The target is the sulfur carrier subunit of molybdopterin synthase from Flavobacteriaceae, a small protein involved in making the molybdenum cofactor. Its binding site combines strands with neighboring loops and the C-terminal tail, and the binder is a nanobody.

Target sequence: MKCNLLLFGIAAEIVGTNELTIDIVKDSNVLGLKKILIDTYVGFKNVDQFAIAVNESYASDETVIEKNDIIAIIPPVSGG

Starting nanobody: EVQLVESGGGLVQAGGSLRLSCAASGSISSIMIMGWYRQAPGKQRVVVASIFRSGSTYYSNSVKGRFTISRDNAKNTVYLQMNSLKPEDTAVYYCWLSDTDRDEYWGQGTQVTVSS

This is the structural model for those sequences.
């Protein structure tokens, strides 16, 4: 299934864009997304320190991601 | 074009309270997220709290239970109520926001000093 990432600050620098559509396994949660990001981008080694929001609502690792959800990835420190 | 104006900083004794305000003005798209970062001398600027236009809030572990973020969408203003202040809360506090085009804006900072 597809979901959309909105990438802020250093998250955008890590990925190379401020917006990205990715495929994830159906019924994945935020924890599963974090694992994909760690496996794909070395800059997300410490992704647990980032704030993750699903559809403009801050989410926990257990929050299930649904098709076409918009996921905001907000770094814990200011980027440059 | 877009201006963020912080207010409410100052000197306060440990255990006291301060309320920060930040108003956004200018040619700005709908504001998705607003928040506060702080920077102590010699440290990185780190997140304190943020709030989506939906009302969903985030707090760093160091301020949970003591600080409350709120926003007034009609006034494009974000507030930070800081209670039970500690000397380690001493920092320059920066207002931050991002609009729906993901443009980011920062305030000039307001000093908060907590004395023992």
């Amino acid at each position: 299934m597809k979901c959309n990432l909105l990438l802020f600050g250093i998250a955008a620098e890590i990925v190379g864009t401020n917006e990205l559509t990715i495929d994830i396994v159906k019924d994945s949660n935020v924890l599963g997304l974090k694992k994909i990001l760690i496996d794909t981008y070395v800059g997300f080694k410490n992704v647990d320190q980032f704030a993750i929001a699903v559809n403009e609502s801050y989410a926990s690792d257990e929050t299930v991601i649904e098709k076409n959800d918009i996921i905001a990835i907000i770094p814990p420190v200011s980027g440059g | 074009e877009v201006q963020l104006v912080e207010s409410g900083g100052g000197l306060v004794q440990a255990g006291g309270s301060l309320r920060l305000s930040c108003a956004a003005s200018g040619s700005i798209s709908s504001i998705m997220i607003m928040g506060w970062y702080r920077q102590a001398p010699g440290k990185q600027r780190v997140v304190v709290a943020s709030i989506f236009r939906s009302g969903s809030t985030y707090y760093s572990n160091s301020v949970k239970g003591r600080f409350t973020i709120s926003r007034d969408n009609a006034k494009n203003t974000v507030y930070l109520q800081m209670n039970s202040l500690k000397p380690e809360d001493t920092a320059v506090y920066y207002c931050w926001l991002s609009d729906t085009d993901r443009d980011e804006y920062w305030g000039q900072g307001t000093q908060v000093t907590v004395s023992s």

Residues are numbered sequentially along each chain, without an antibody numbering scheme. All structures and binding effects here are computed, and however plausible, none has been measured.

At the start, the nanobody's CDR2 covers the target's Ala53, Glu56, Tyr58 and Ile74. CDR1 and CDR3 meet target Leu6 and Phe8, while the framework holds the tail from Pro75 to Ser78. Each round makes substitutions in the nanobody and compares the result with the reference, the best design so far.

What does p.Ser56Phe/p.Thr57Leu/p.Arg102Ile do to the starting design? Predicted binding is reduced, and the variant cannot be placed on the target with confidence. In the reference, binder Ser56 hydrogen-bonds to the backbone of target Tyr58, Thr57 only grazes that residue, and Arg102 forms a salt bridge with target Glu19. Hydrophobic side chains cannot supply those polar bonds, which may explain the loss, though no single substitution can be blamed.

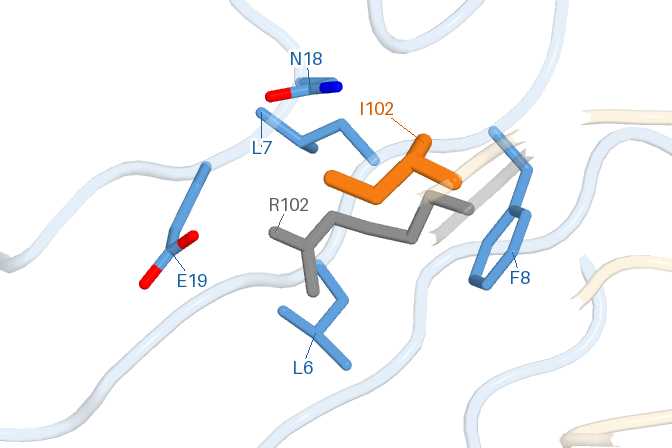
p.Arg102Ile, overlaid on the earlier design's pose near target Leu6, Phe8 and Glu19, with the old side chain gray, the new one orange and target residues blue. These views use one predicted model apiece and draw its polar contacts as dashes; some don't hold up in repeat predictions, and the text doesn't count them.

How does p.Phe52Trp/p.Ser54Thr fare in CDR2? The modelled interaction gets stronger. Binder Trp52 keeps the phenylalanine's contacts with target Ala53, Glu56, Tyr58 and Ile74, and its larger ring also reaches Ala72. Thr54 retains the serine's hydrogen bond to the backbone of target Glu56 and now rests against that residue too. Either could help, and although binder Met32 loses touch with target Leu6, the pair becomes the reference.

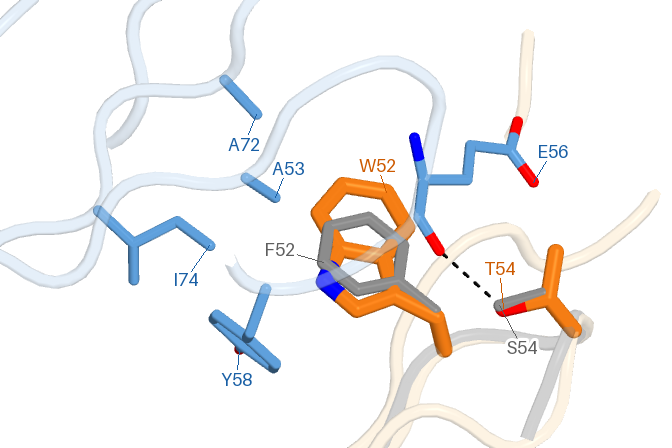
p.Phe52Trp/p.Ser54Thr with target Ala53, Glu56, Tyr58, Ala72 and Ile74.

Does the charge reversal p.Asp101Arg matter in CDR3? It is predicted to be neutral. Neither aspartate nor arginine makes a lasting contact with the target, so the charge apparently has little to act on. The reference keeps Asp101.

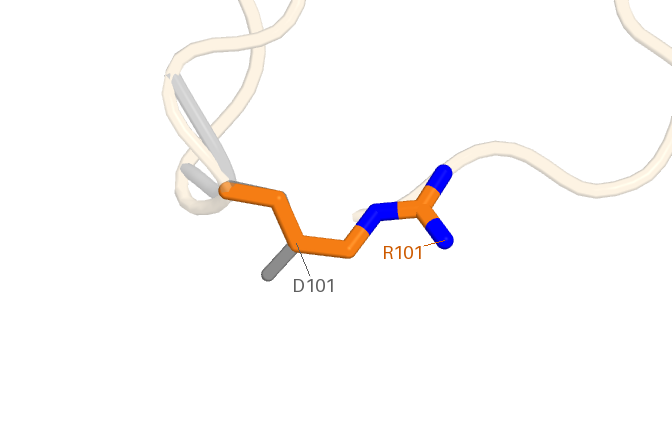
p.Asp101Arg, with no target residue close enough to draw.

What happens with p.Ser50Phe? This CDR2 substitution is computed to be strongly unfavorable, leaving no reliable model of the complex. Binder Ser50 hydrogen-bonds to target Tyr58. Phenylalanine removes the hydroxyl and probably crowds a spot suited to a small polar group.

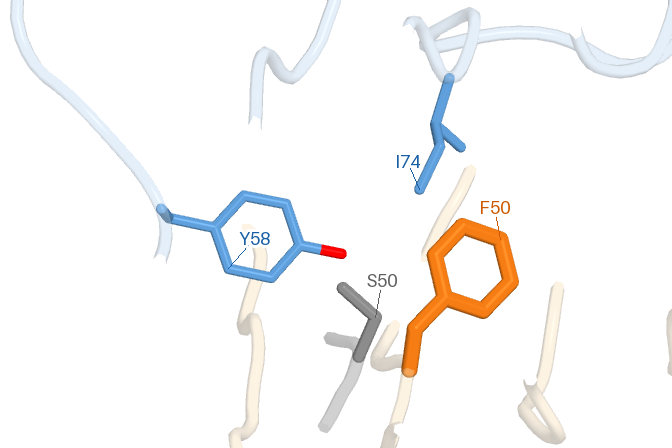
p.Ser50Phe beside target Tyr58 and Ile74.

How does CDR2 respond to p.Ser56Ile/p.Thr57Leu/p.Tyr58Arg? Predicted binding is greatly reduced, and the pose becomes uncertain. The set removes Ser56's bonding hydroxyl, enlarges the peripheral Thr57, and replaces the binder tyrosine that lies against target Ala51 and Tyr58. Ser56 and Thr57 also change in the first round, which casts suspicion on them without separating their effects.

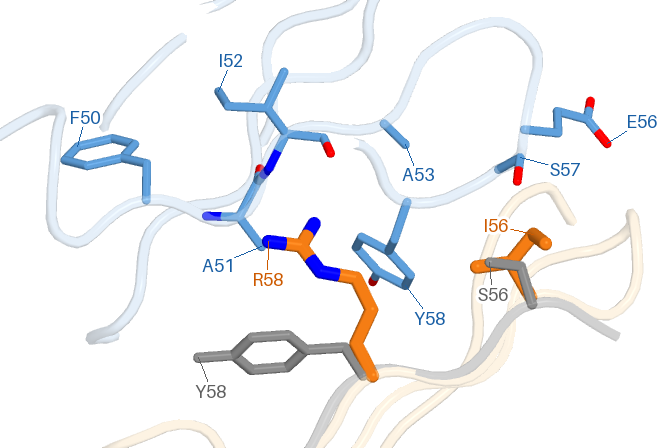
p.Tyr58Arg and p.Ser56Ile, overlaid on the earlier design's pose near target Ala51, Ser57 and Tyr58.

What about p.Ser50Gly/p.Thr54Ile? The modelled interaction gets much weaker, with no dependable placement. Both positions lose hydroxyls, Ser50's directed at target Tyr58 and Thr54's at the backbone of target Glu56. Glycine cannot crowd anything, so lost hydrogen bonding is a likelier cause at position 50 than bulk, although Ile54 may share the responsibility.

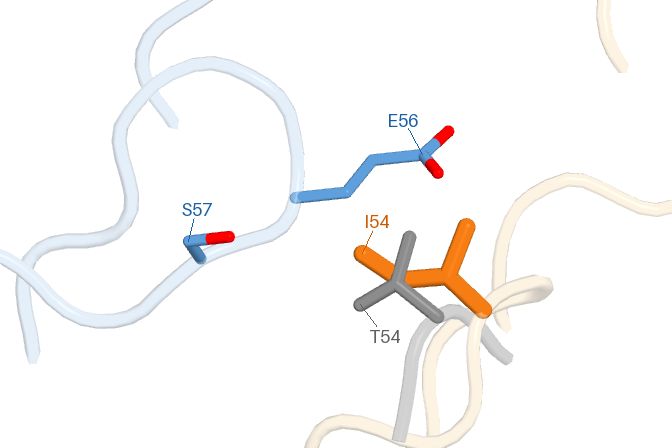
p.Thr54Ile next to target Glu56 and Ser57.

What comes of p.Tyr58Lys/p.Asp101Arg/p.Arg102Ala? The combination is predicted to boost binding. Binder Lys58 preserves the contacts with target Ala51 and Tyr58, presumably through its hydrocarbon stem. Ala102 gives up the arginine's salt bridge to target Glu19 and its contacts with Leu6 and Asn18, settling against Phe8, while Arg101 now brushes Asn18 and Glu19.

Elsewhere, binder Met32 gains target Leu6 and Glu56, and binder Tyr37 loses its hold on Pro75 and Val77. Since Arg101 alone is predicted to be neutral, the gain seems to need at least one of its companions. All three are carried forward.

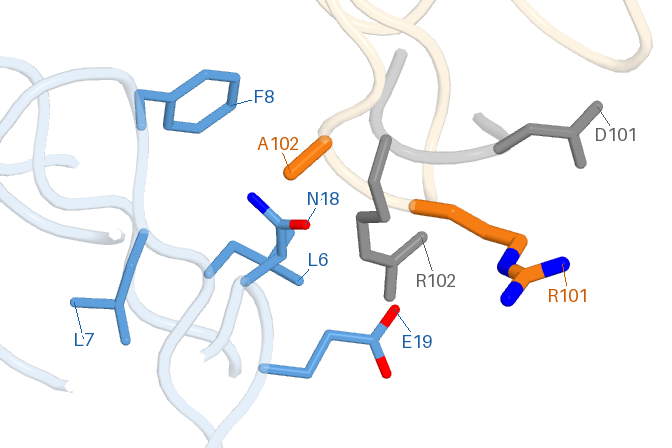
p.Arg102Ala and p.Asp101Arg with target Leu6, Phe8, Asn18 and Glu19.

What is the effect of p.Trp52Ile/p.Glu104Asn? It is predicted to be highly deleterious, and no trustworthy pose emerges. Isoleucine probably cannot cover the broad target patch beneath binder Trp52. The change in CDR3 also puts at risk Glu104's contact with target Phe8 and its hydrogen bond to the backbone of Gly9, so either loss could be responsible.

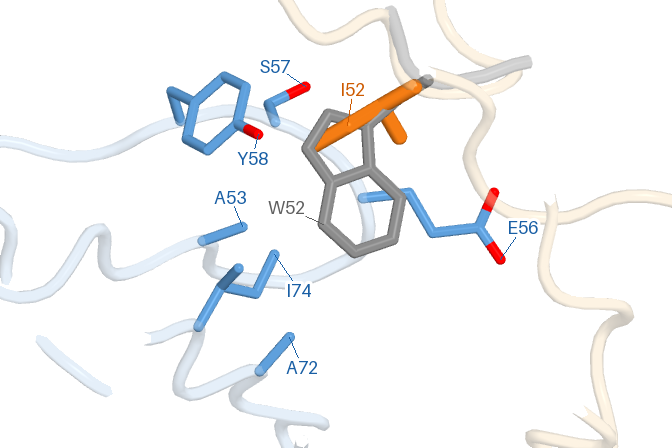
p.Trp52Ile, overlaid on the earlier design's pose near target Ala53, Tyr58, Ala72 and Ile74.

Where does p.Trp52Phe/p.Ala102Ser lead? Predicted binding is essentially unchanged. Binder Phe52 lets go of target Ala72 and Ile74 but still covers Ala53, Glu56 and Tyr58, and Ser102 touches target Phe8 as alanine does. Either aromatic ring therefore seems workable at position 52. The reference retains Trp52 and Ala102.

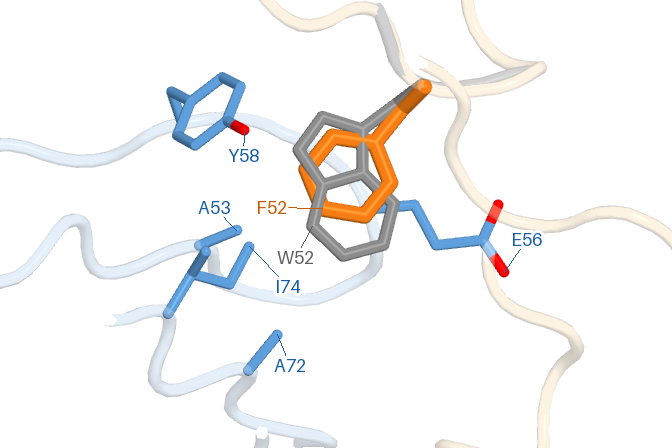
p.Trp52Phe with target Ala53, Glu56, Tyr58, Ala72 and Ile74.

How does p.Met32Asn/p.Ser56Asn turn out? It is predicted to diminish binding sharply, and the binder's position is left in doubt. Met32 in CDR1 spans target Leu6 and Glu56, a reach that the shorter, polar asparagine is unlikely to match. Asn56 can form hydrogen bonds, but perhaps not with the geometry that lets serine sit against target Ser57 and bond to the Tyr58 backbone.

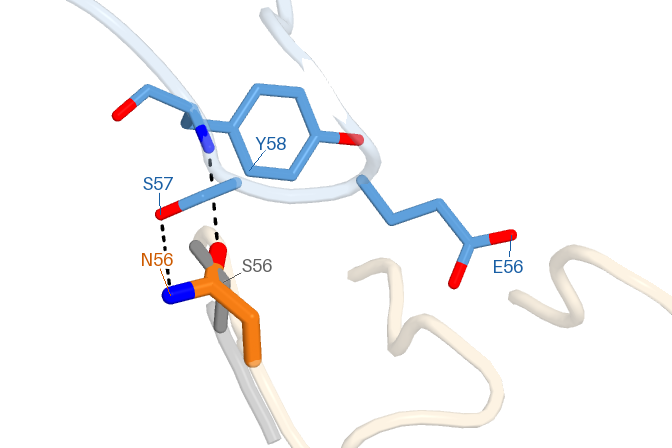
p.Ser56Asn beside target Glu56, Ser57 and Tyr58.

And p.Met32Ile/p.Trp52Leu? The pair is computed to be very unfavorable, again without a convincing pose. Both positions stay hydrophobic, but isoleucine lacks methionine's reach toward target Leu6 and Glu56, and leucine lacks tryptophan's flat face for the patch around Ala53 and Tyr58. Shape appears to matter as well as hydrophobicity.

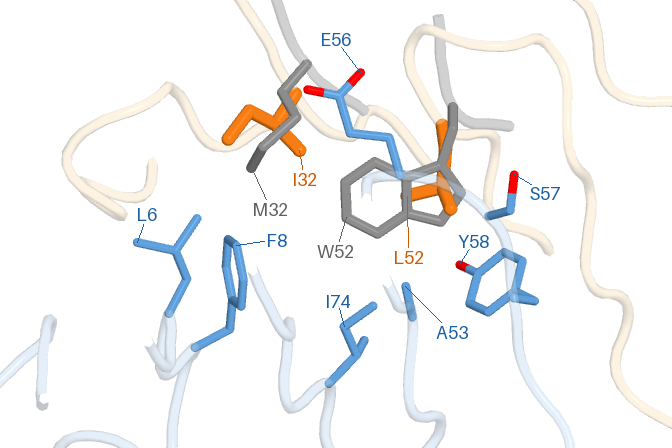
p.Trp52Leu/p.Met32Ile with target Leu6, Phe8, Ala53, Tyr58 and Ile74.

What does p.Asp103Asn do in CDR3? Predicted binding is improved. Position 103 has no persistent target contact before or after, but nearby binder Arg101 gains a salt bridge with target Glu19. Removing a negative charge may free the arginine or ease the loop's approach to the glutamate. Asn103 joins the reference.

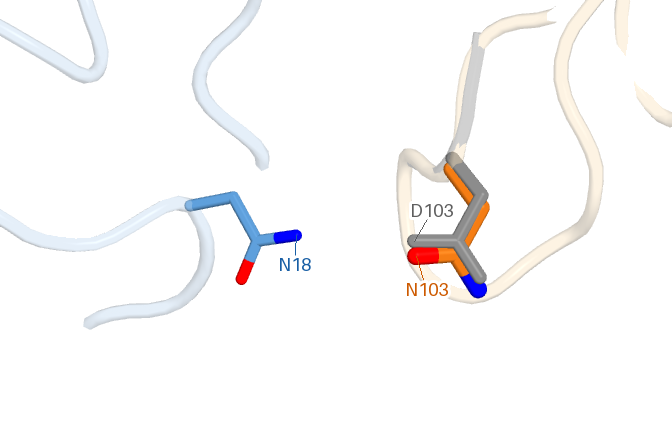
p.Asp103Asn near target Asn18.

What follows from p.Met32Leu? The modelled interaction gets weaker. In the current reference, binder Met32 touches target Leu6, Phe8 and Glu56, whereas leucine keeps only Glu56. This isolated change suggests that methionine's long, flexible chain is what reaches the hydrophobic strand.

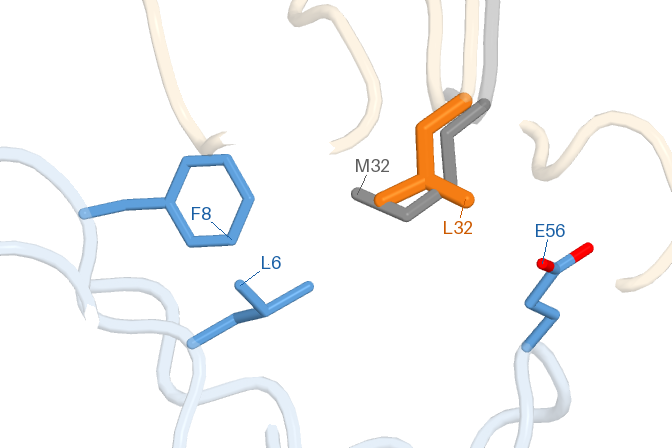
p.Met32Leu with target Leu6, Phe8 and Glu56.

How does p.Met32Asn/p.Arg101Asn compare? Predicted binding falls steeply. Binder Asn32 loses target Leu6 and Phe8 and only skims Glu56. Asn101, short and uncharged, lies loosely near target Asn18 and Glu19 without the salt bridge. Hydrophobic contact and charge pairing disappear together, so their shares are unknown.

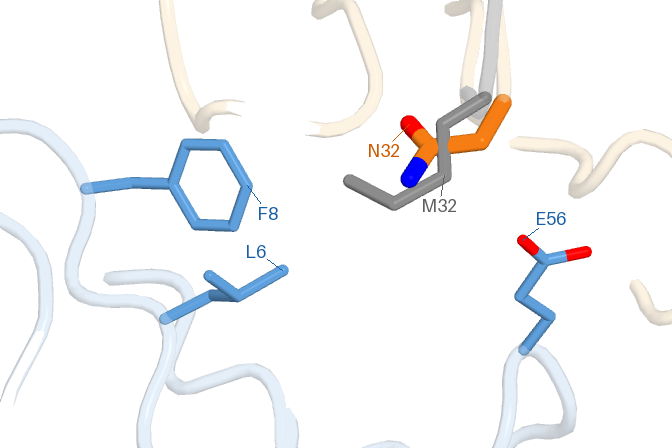
p.Met32Asn with target Leu6, Phe8 and Glu56.

What happens when CDR3 takes p.Ser98Ile? The change is predicted to be strongly deleterious. Isoleucine touches target Phe8 just as serine does, but the surroundings shift. Binder Trp96 loses Phe8, Met32 loses target Glu56, and the Arg101 salt bridge breaks, while binder Tyr37 regains target Val77. The extra bulk may push neighboring residues out of place.

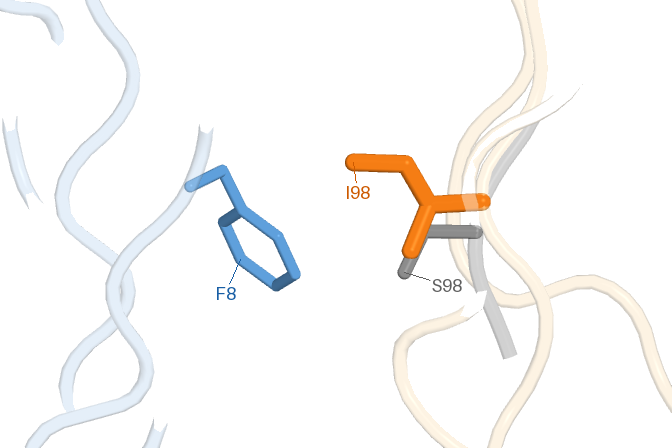
p.Ser98Ile against target Phe8.

What about p.Ser98Glu at the same position? It too is computed to be markedly unfavorable. Glutamate still meets target Phe8, and binder Tyr37 again picks up Val77. However, binder Ala102 loses Phe8, Met32 loses target Glu56, and Arg101 loses its salt bridge to Glu19. Similar damage from hydrophobic and charged side chains points to size as the problem.

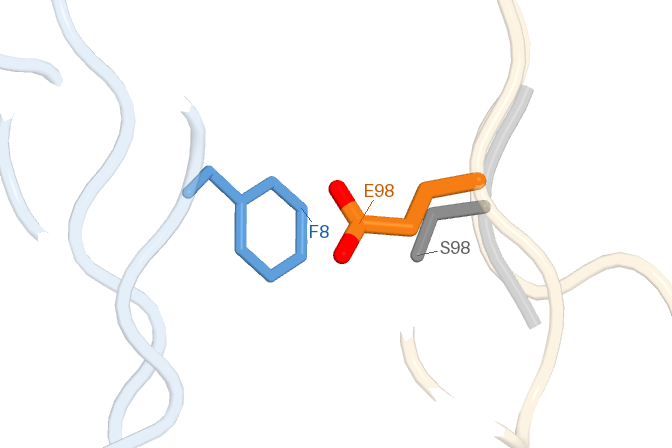
p.Ser98Glu against target Phe8.

How does p.Ser50Leu/p.Arg53Asn affect the complex? The modelled interaction gets far weaker, and no pose can be trusted. Leucine cannot make binder Ser50's hydrogen bond to target Tyr58, and asparagine cannot make Arg53's salt bridge to target Glu56. Both CDR2 changes could contribute.

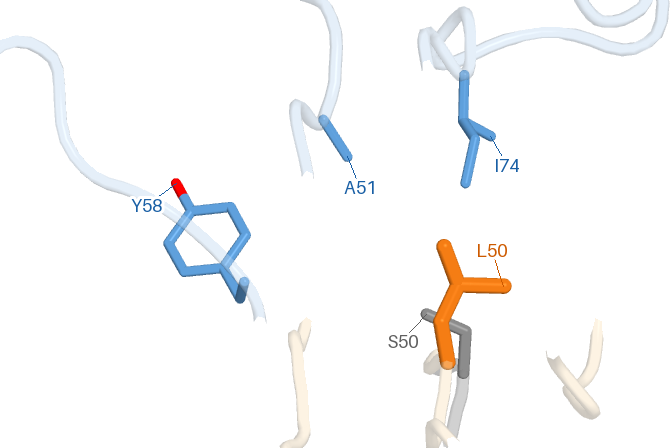
p.Ser50Leu with target Ala51, Tyr58 and Ile74.

What is the result of p.Arg53Lys? It is predicted to diminish binding. Binder Arg53 lies along target Glu56 and pairs with its charge, while lysine makes only glancing contact. Positive charge alone seems insufficient, perhaps because the pairing needs arginine's longer reach and broad guanidinium group.

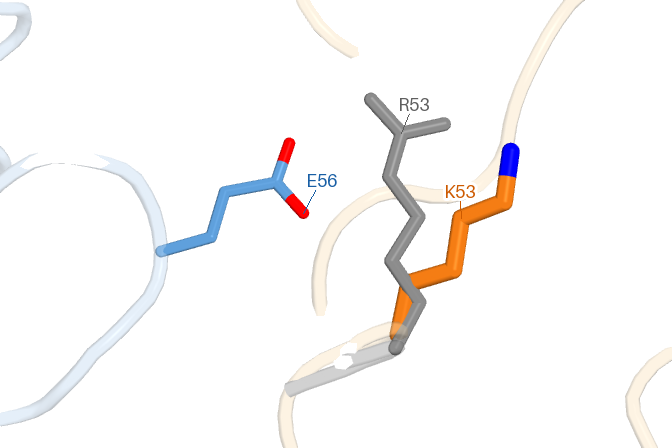
p.Arg53Lys beside target Glu56.

What does p.Ser98Gly/p.Thr100Asp do? The pair is predicted to be beneficial and becomes the reference. Binder Gly98 only brushes target Phe8, and Asp100 remains peripheral, grazing Leu6 as threonine does, plus Glu19. The gains lie elsewhere: binder Trp96 reaches target Ile74, and Tyr37 recovers both Val77 and its hydrogen bond to the Pro75 backbone, although binder Glu104 loses Phe8. Glycine may let the binder settle closer, consistent with the results for larger residues at 98, but its effect is not separated from that of Asp100.

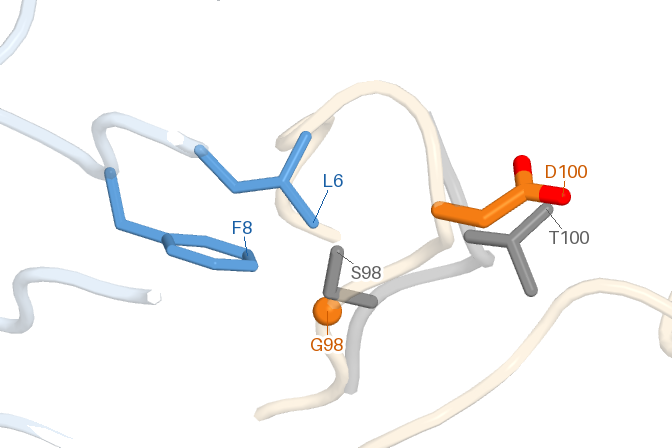
p.Ser98Gly/p.Thr100Asp with target Leu6 and Phe8.

This design is the best overall, carrying p.Phe52Trp/p.Ser54Thr/p.Tyr58Lys/p.Ser98Gly/p.Thr100Asp/p.Asp101Arg/p.Arg102Ala/p.Asp103Asn. Its predicted binding is greatly improved over the start, and its interface is modelled with moderate confidence.

Final nanobody: EVQLVESGGGLVQAGGSLRLSCAASGSISSIMIMGWYRQAPGKQRVVVASIWRTGSTKYSNSVKGRFTISRDNAKNTVYLQMNSLKPEDTAVYYCWLGDDRANEYWGQGTQVTVSS

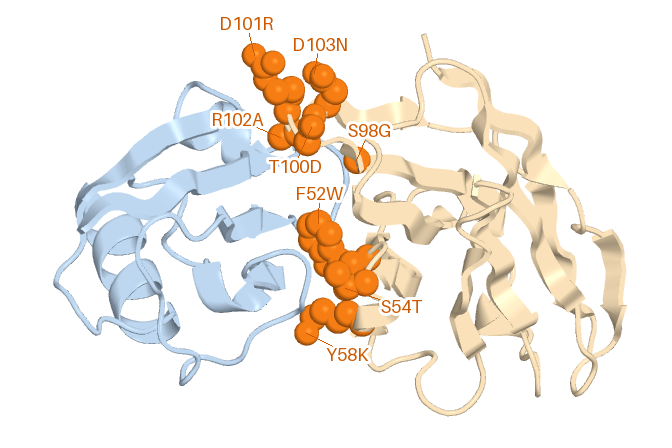
The whole final complex, with the target pale blue, the binder pale orange and side chains that differ from the start shown as orange spheres.

For this target, the predictions favor a CDR2 with an aromatic ring at binder position 52, over target Ala53, Tyr58 and Ile74, and arginine at 53 to pair with target Glu56. They favor small hydroxyl-bearing residues at binder positions 50, 54 and 56, hydrogen-bonding to target Tyr58 and the nearby backbone, while 58 accepts tyrosine or lysine.

Around target Leu6 and Phe8, the models prefer methionine at binder position 32, glycine or serine at 98, and room is made for a small residue at 102. Arginine at 101 pairs with target Glu19 once binder Asp103 is neutralized. Binder Glu104's bond to the Gly9 backbone and the tail contacts of framework Tyr37, Arg45, Val47 and Trp106 complete the interface, though none is tested alone. The predictions argue against bulk at 50 or 98, stripping CDR2 of its hydroxyls, aliphatic residues at 52, and even conservative replacements of Met32 or Arg53.